An antibody Fv against a BrnT family toxin

A tryptophan, set in a strand among other aromatic residues, marked the site that this antibody Fv addressed on a BrnT family toxin from the Terrabacteria group. All structures and outcomes described here came from computation, and none from experiment.

Target sequence: MRYNFDWDPAKEKRNIRKHKLAFRQAATIFRDPDQISVYDEDHSENEDRWITIGIDRGGILRVVVHTFEQVDDNVCEIRIISARKATDSESNQYREKII

Starting Fv: VH: EVKLVESGPELKKPGETVKISCKASGFTSTDFTNNWVKQAPGKGLKWMGWIKIATGKPTYADDFKGRFAFSLETSASTAYLQINNLKNEDTATYFCARYLNVVRSFIYWGQGTTLTVSS VL: DIVMTQAPATLSVTPGDRVSLSCRASQSVSGMLYWYQQKSHESPRLLLKYGKKLESGIPSRFSGSGSGSDFTLTINSVEPEDVGMYYCQNLYYLPYTFGGGTKLEIK

Residues were numbered sequentially along each chain, not by an antibody scheme. In the starting model, the third heavy-chain loop lay against the target's Tyr3, Phe30, Trp50 and Phe68, while the light chain met its Val38, Tyr39 and Lys97. Each mutant was made from, and compared with, the best design so far, called the parent.

(1) This mutant had alanine in place of heavy-chain Ser105 and leucine in place of heavy-chain Phe106. Both original residues touched the target's Phe68, and Phe106 also reached Met1, Gln70 and Cys76. Against the parent, the mutant roughly tied on predicted affinity and was not kept. Ala105 still met Phe68, but Leu106 retained only Gln70, suggesting that the ring's broad reach was dispensable in this pairing.

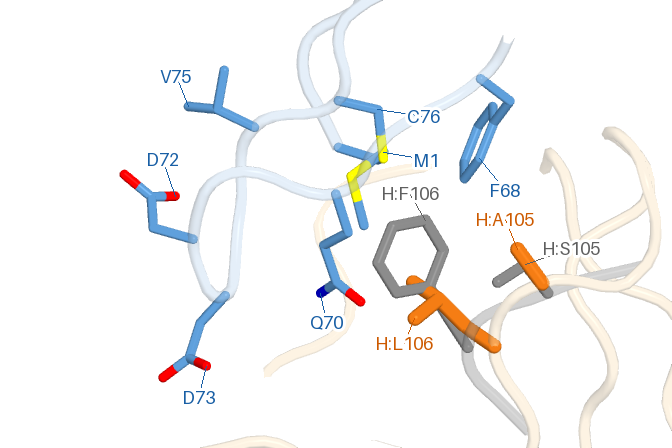
Heavy-chain Ala105 and Leu106 near the target's Met1, Phe68, Gln70 and Cys76, with old side chains gray, new ones orange and target residues blue. Only one of the repeated predictions is pictured each time, with dashes for its possible hydrogen bonds; the text counts only contacts that most of the models share.

(2) Lysine was put in place of heavy-chain Val102, which nestled among the target's Tyr3, Phe30 and Phe68, and histidine in place of heavy-chain Tyr108, which grazed Gln70 and Asp73. With these changes, the Fv was predicted to bind far less tightly, and no reliable complex emerged. Burying a charge among aromatic rings would probably be costly, although the histidine could also have been responsible.

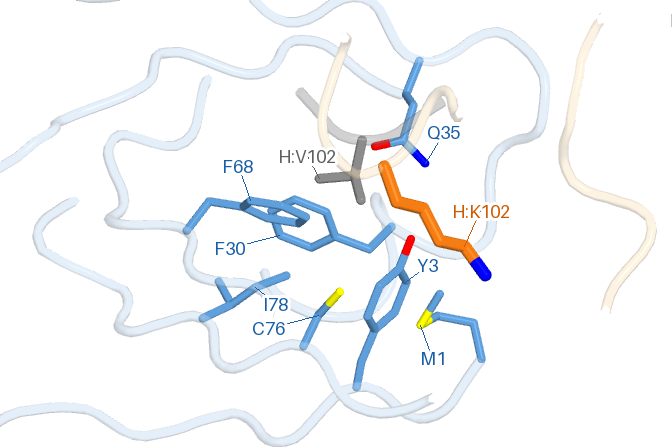
Lysine at heavy-chain 102 with the target's Tyr3, Phe30 and Phe68.

(3) Alanine in place of heavy-chain Phe32 and isoleucine in place of heavy-chain Asn101 were combined with phenylalanine in place of light-chain Tyr93. The originals had, respectively, touched the target's Met1, hydrogen-bonded to its Pro33 backbone and lain against its Lys97. So altered, the Fv was expected to bind about equally well, and the parent stood. Ala32 lost contact, Ile101 rested on Pro33 and Gln35, and Phe93 stayed on Lys97. New packing may have offset the losses.

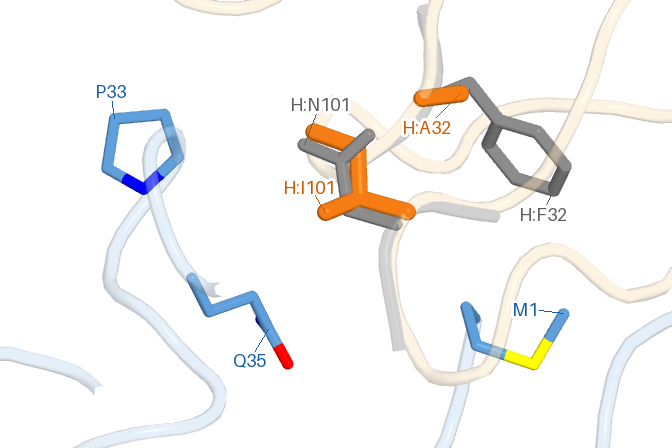
Heavy-chain Ala32 and Ile101 with the target's Met1, Pro33 and Gln35.

(4) Histidine was tried in place of heavy-chain Val103, which sat against the target's Trp50 and Phe68 and made a backbone hydrogen bond to Ser37. This single change yielded a far looser predicted binder, which could not be placed on the target with confidence. The space between the rings seemed to suit a compact hydrophobic group better than a larger, polar imidazole.

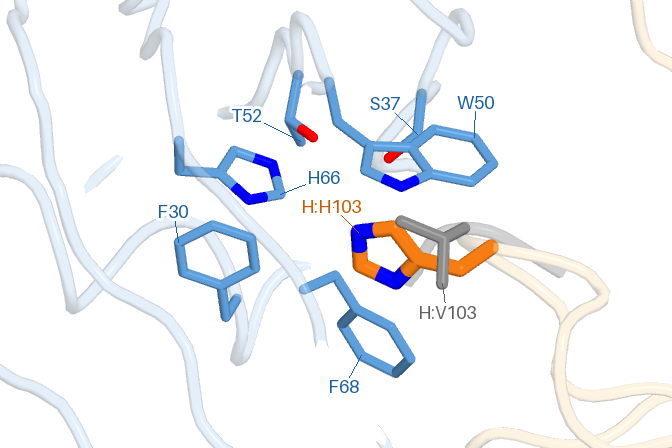
Histidine at heavy-chain 103 with the target's Ser37, Trp50 and Phe68.

(5) Isoleucine went in place of heavy-chain Lys52, which formed a salt bridge with the target's Asp34, and leucine in place of heavy-chain Thr55, which touched Pro33. The pair was predicted to be roughly neutral for binding and was not carried forward. Ile52 only brushed Pro33 and Asp34, while Leu55 kept the proline contact. Either the salt bridge contributed little or the leucine made up for it.

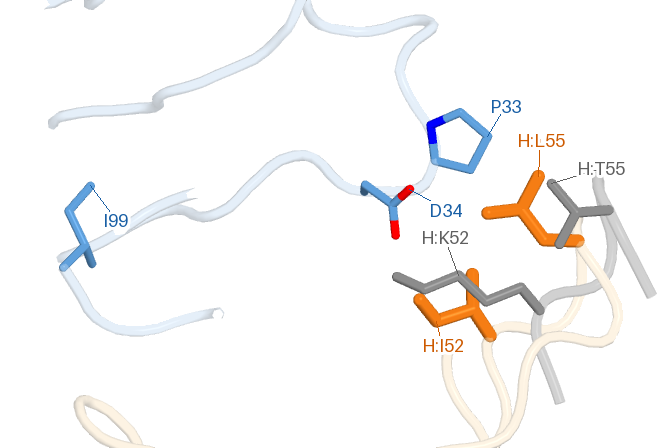
Heavy-chain Ile52 and Leu55 beside the target's Pro33 and Asp34.

(6) The heavy chain received leucine in place of Asp31, a hydrogen-bond partner of the target's Tyr3, and isoleucine in place of Leu100, which touched the target's Met1, Tyr3 and Phe68. Valine went in place of light-chain Ser30, at the fringe of the target's Tyr39 and Glu41. This mutant lost to the parent on predicted affinity. Leu31 met Tyr3 without the hydrogen bond, Ile100 missed Phe68, and Val30 remained peripheral. Heavy-chain Val102 also left Tyr3, so a poorer fit around that ring was a plausible cause.

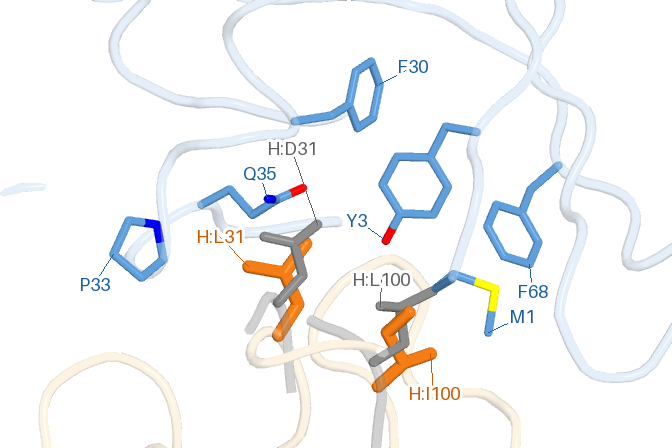
Heavy-chain Leu31 and Ile100 with the target's Met1, Tyr3 and Phe68.

(7) Glycine in place of heavy-chain Val103, the neighbour of the target's Trp50 and Phe68, accompanied asparagine in place of light-chain Tyr92 and serine in place of light-chain Leu94. Tyr92 had lain on the target's Val38 and hydrogen-bonded to Lys97, whereas Leu94 only skimmed Ile99. With these changes, the modelled Fv appeared to bind less tightly. Gly103 hardly reached the two rings, and neither new light-chain residue held a steady contact. Lost packing was the likely cost, though it could not be assigned to one position.

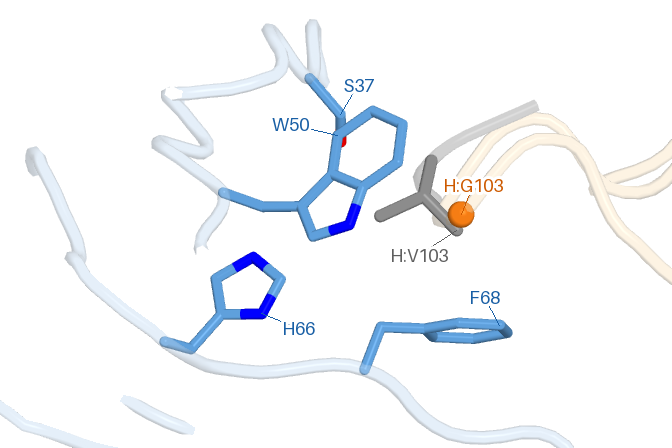
Glycine at heavy-chain 103 opposite the target's Ser37, Trp50 and Phe68.

(8) Asparagine was put in place of heavy-chain Thr28, which hydrogen-bonded to the backbone of the target's Met1, and isoleucine in place of light-chain Tyr50, which rested on the target's Tyr39 and Trp50. So changed, the Fv was expected to bind better, and it became the parent. Both positions kept their contacts, and Ile50 added Asp48. Heavy-chain Tyr108 and light-chain Ser30 gained hydrogen bonds to the target's Asp73 and Tyr39 backbone, respectively, while some other contacts lapsed. The gain may have reflected a small resettling of the interface, and neither change could be credited alone.

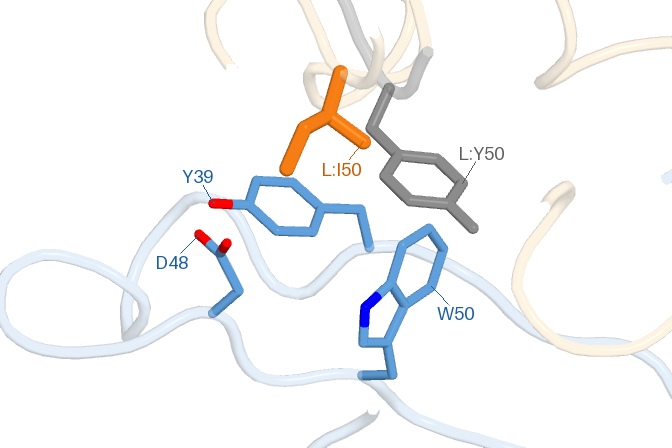
Isoleucine at light-chain 50 with the target's Tyr39, Asp48 and Trp50.

(9) The light chain received leucine in place of Ser30, tyrosine back in place of Ile50, and leucine in place of Tyr96. Ser30 had bonded to the target's Tyr39 backbone, Ile50 had touched its Tyr39, Asp48 and Trp50, and Tyr96 had no steady contact. Together these yielded a tighter predicted binder, which became the parent. Leu30 lay on the target's Val38 and paired backbone to backbone with Tyr39, restored Tyr50 met Tyr39 and Trp50, and Leu96 stayed clear. Better engagement of the Val38–Tyr39 strand was a possible reason, but the changes were not separated.

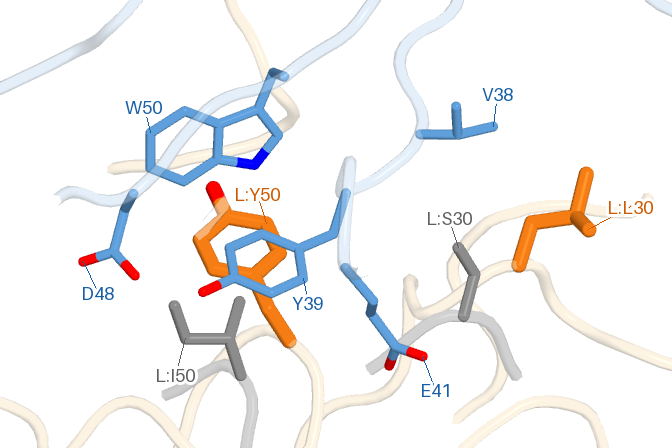
Light-chain Leu30 and Tyr50 with the target's Val38, Tyr39 and Trp50.

(10) Valine was tried in place of heavy-chain Ser105, which abutted the target's Phe68. The change was predicted to be detrimental to binding. Val105 still touched Phe68, but heavy-chain Asp31 lost its hydrogen bond to the target's Tyr3. Since alanine had been tolerated in mutant 1, the position probably had little room for a branched side chain.

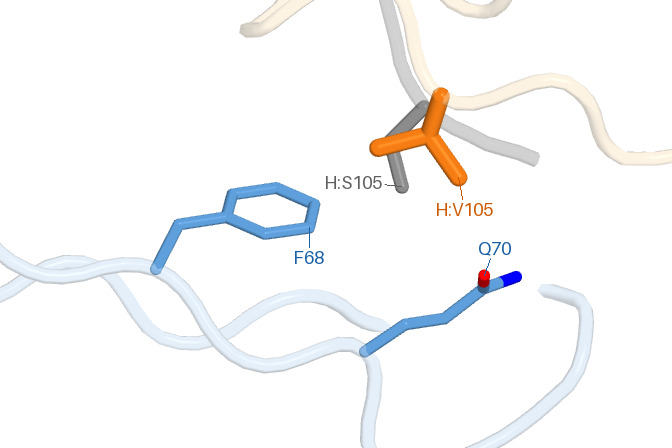
Valine at heavy-chain 105 beside the target's Phe68 and Gln70.

(11) This mutant had alanine in place of heavy-chain Asn28, by then without steady contact, and aspartate in place of heavy-chain Ser105, next to the target's Phe68. It also had valine in place of light-chain Tyr50, on the target's Tyr39 and Trp50. It lost heavily to the parent on predicted affinity. Ala28 made no steady contact and Val50 kept both partners, but Asp105 left Phe68, and light-chain Leu30 lost its backbone bond. A carboxylate beside a hydrophobic ring was a likely, though unisolated, cause.

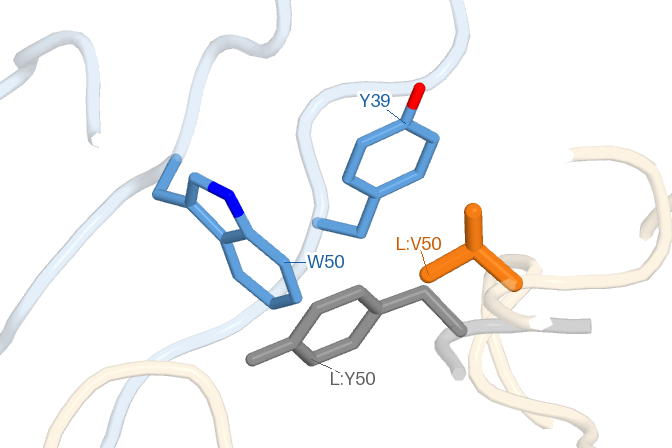
Valine at light-chain 50 with the target's Tyr39 and Trp50.

(12) Asparagine was put in place of heavy-chain Tyr108, which made only glancing contact with the target's Gln70 and Asp73. With this change, the Fv was predicted to bind far less tightly, and no dependable complex was found. Such light contacts did not explain the loss. The tyrosine may have supported the third heavy-chain loop from its base, in which case its replacement could also have harmed mutant 2.

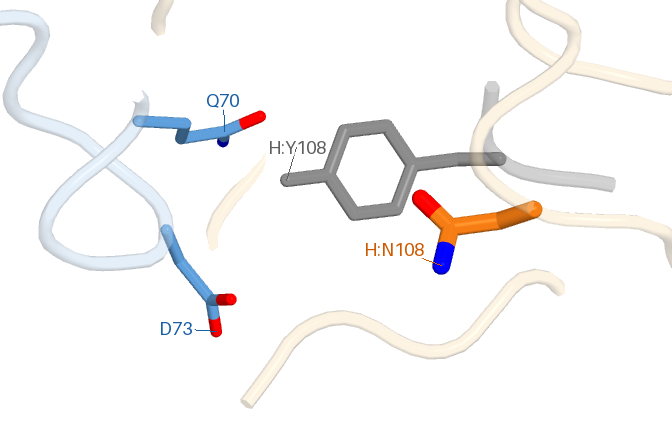
Asparagine at heavy-chain 108 near the target's Gln70 and Asp73.

(13) Phenylalanine was tried in place of light-chain Leu30, which lay on the target's Val38 and bonded to its Tyr39 backbone. So modified, the Fv was expected to bind about equally well, and leucine was retained. Phe30 reproduced both interactions, suggesting that there was room for a ring but nothing further for it to gain.

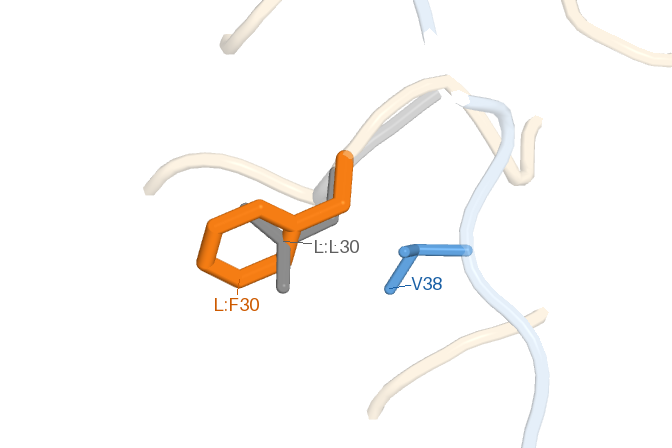
Phenylalanine at light-chain 30 beside the target's Val38.

(14) Serine went in place of light-chain Leu94, which scarcely reached the target's Lys97. The change yielded a tighter predicted binder and was carried forward. Ser94 made no steady contact, so the contacts offered no explanation; a small polar residue may simply have suited this edge better. The result suggested that the other two changes had caused the loss in mutant 7.

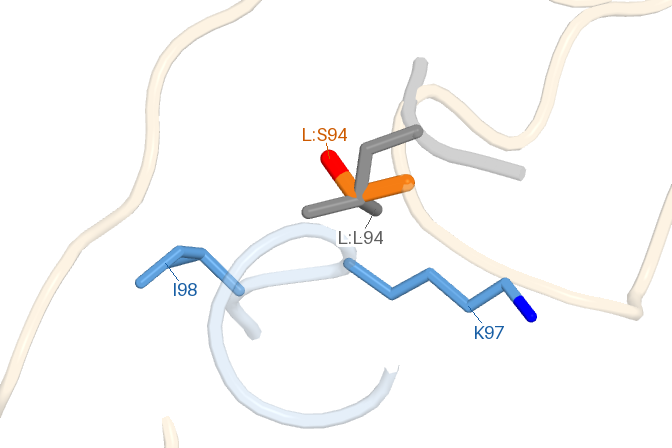
Serine at light-chain 94 with the target's Lys97 and Ile98.

(15) Aspartate in place of heavy-chain Asn101, which brushed the target's Pro33 and Gln35, was paired with asparagine in place of light-chain Tyr93, which lay against the target's Lys97. The pair was predicted to be strongly detrimental to binding, although both new residues kept the same partners. A negative charge near the target's Asp34, or the loss of a ring along the lysine, might have been responsible. Mutant 3 had tolerated phenylalanine at light-chain 93, but had preserved the ring.

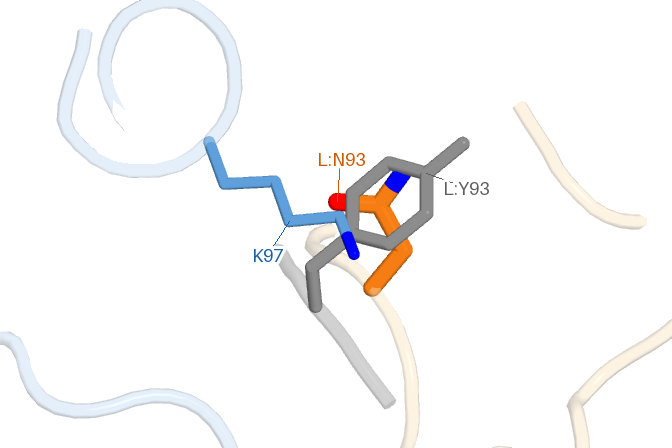
Asparagine at light-chain 93 beside the target's Lys97.

(16) Alanine was tried in place of light-chain Gly31, which just skirted the target's Tyr39 and Glu41. Against the parent, the mutant lost on predicted affinity. Ala31 pressed on both residues, but light-chain Leu30 lost its backbone bond to Tyr39 and light-chain Lys52 its packing there. The added methyl group probably kept the loop from seating against the strand.

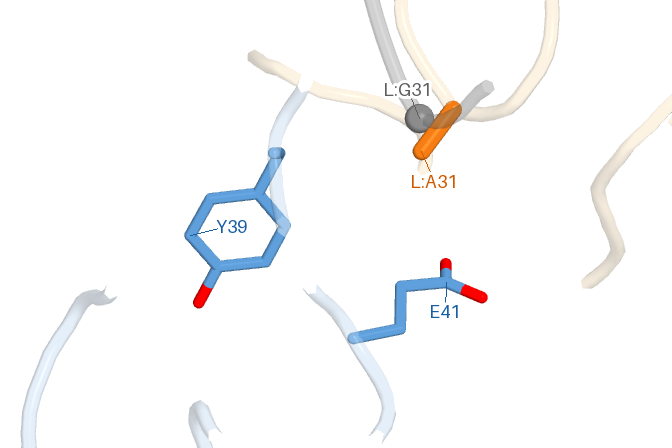
Alanine at light-chain 31 with the target's Tyr39 and Glu41.

(17) Threonine in place of heavy-chain Asn101, near the target's Pro33 and Gln35, came with serine in place of light-chain Leu30 and asparagine in place of light-chain Tyr92. Leu30 had engaged the target's Val38 and Tyr39, while Tyr92 had covered its Ile36, Val38 and Lys97 and hydrogen-bonded to the lysine. With these changes, the modelled Fv appeared to bind far less tightly. Thr101 met Gln35 and Ser30 kept the leucine's contacts, but Asn92 only grazed the tyrosine's former partners, making the missing ring the leading suspect.

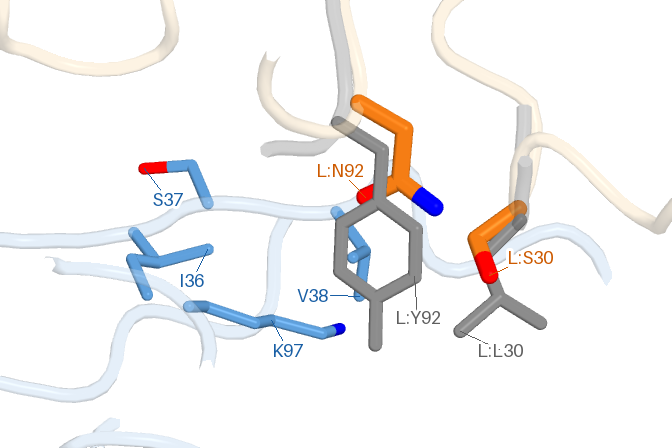
Light-chain Ser30 and Asn92 with the target's Ile36, Ser37, Val38 and Lys97.

(18) Threonine in place of heavy-chain Asn101 and asparagine in place of light-chain Tyr92 were tried with light-chain Leu30 intact, the original contacts being those just described. The Fv was again expected to bind far worse, so the serine had not been needed for the preceding loss. Thr101 touched the target's Gln35, and Asn92 hydrogen-bonded to its Lys97 but lost the packing on Ile36, Val38 and Lys97. The hydrogen bond apparently could not replace the ring, although a cost from the threonine was not excluded.

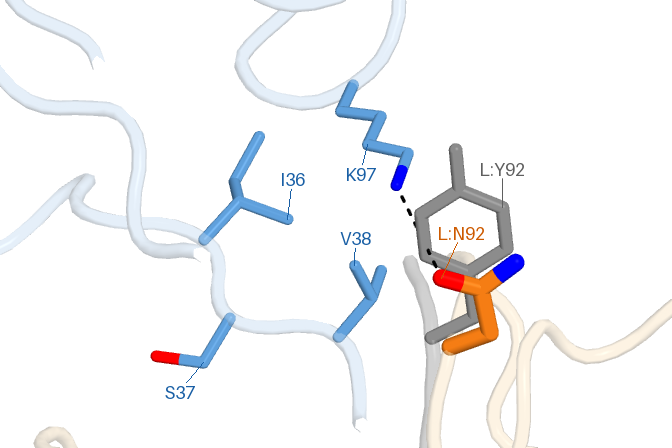
Asparagine at light-chain 92 with the target's Ile36, Val38 and Lys97.

The best design was mutant 14, which was predicted to bind far better than the starting Fv and had a confidently modelled interface. It differed from the start by heavy-chain Asn28 and light-chain Leu30, Ser94 and Leu96.

Final Fv: VH: EVKLVESGPELKKPGETVKISCKASGFNSTDFTNNWVKQAPGKGLKWMGWIKIATGKPTYADDFKGRFAFSLETSASTAYLQINNLKNEDTATYFCARYLNVVRSFIYWGQGTTLTVSS VL: DIVMTQAPATLSVTPGDRVSLSCRASQSVLGMLYWYQQKSHESPRLLLKYGKKLESGIPSRFSGSGSGSDFTLTINSVEPEDVGMYYCQNLYYSPLTFGGGTKLEIK

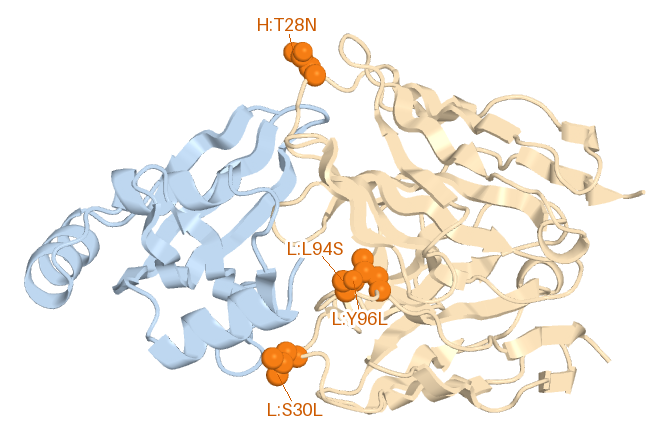
The final complex, with the target pale blue, the Fv pale orange and side chains differing from the start as orange spheres.

The predictions favored compact hydrophobic residues against the target's aromatic patch of Tyr3, Phe30, Trp50 and Phe68, supplied by heavy-chain Leu100, Val102 and Val103, with a small uncharged residue at 105. They favored keeping heavy-chain Tyr108 despite its slight contact, and were consistent with a polar partner, heavy-chain Asp31, for the target's Tyr3. In the light chain, they favored leucine or phenylalanine at 30 against the target's Val38, followed by glycine to preserve backbone pairing with Tyr39. They also favored rings at light-chain 92 and 93 over the target's Ile36, Val38 and Lys97, and serine over leucine at 94. The changes to avoid, several of them tested only in combination, were charged or bulky polar groups in the aromatic patch, added bulk at heavy-chain 105 or light-chain 31, and asparagine in place of the tyrosines at heavy-chain 108 and light-chain 92 and 93.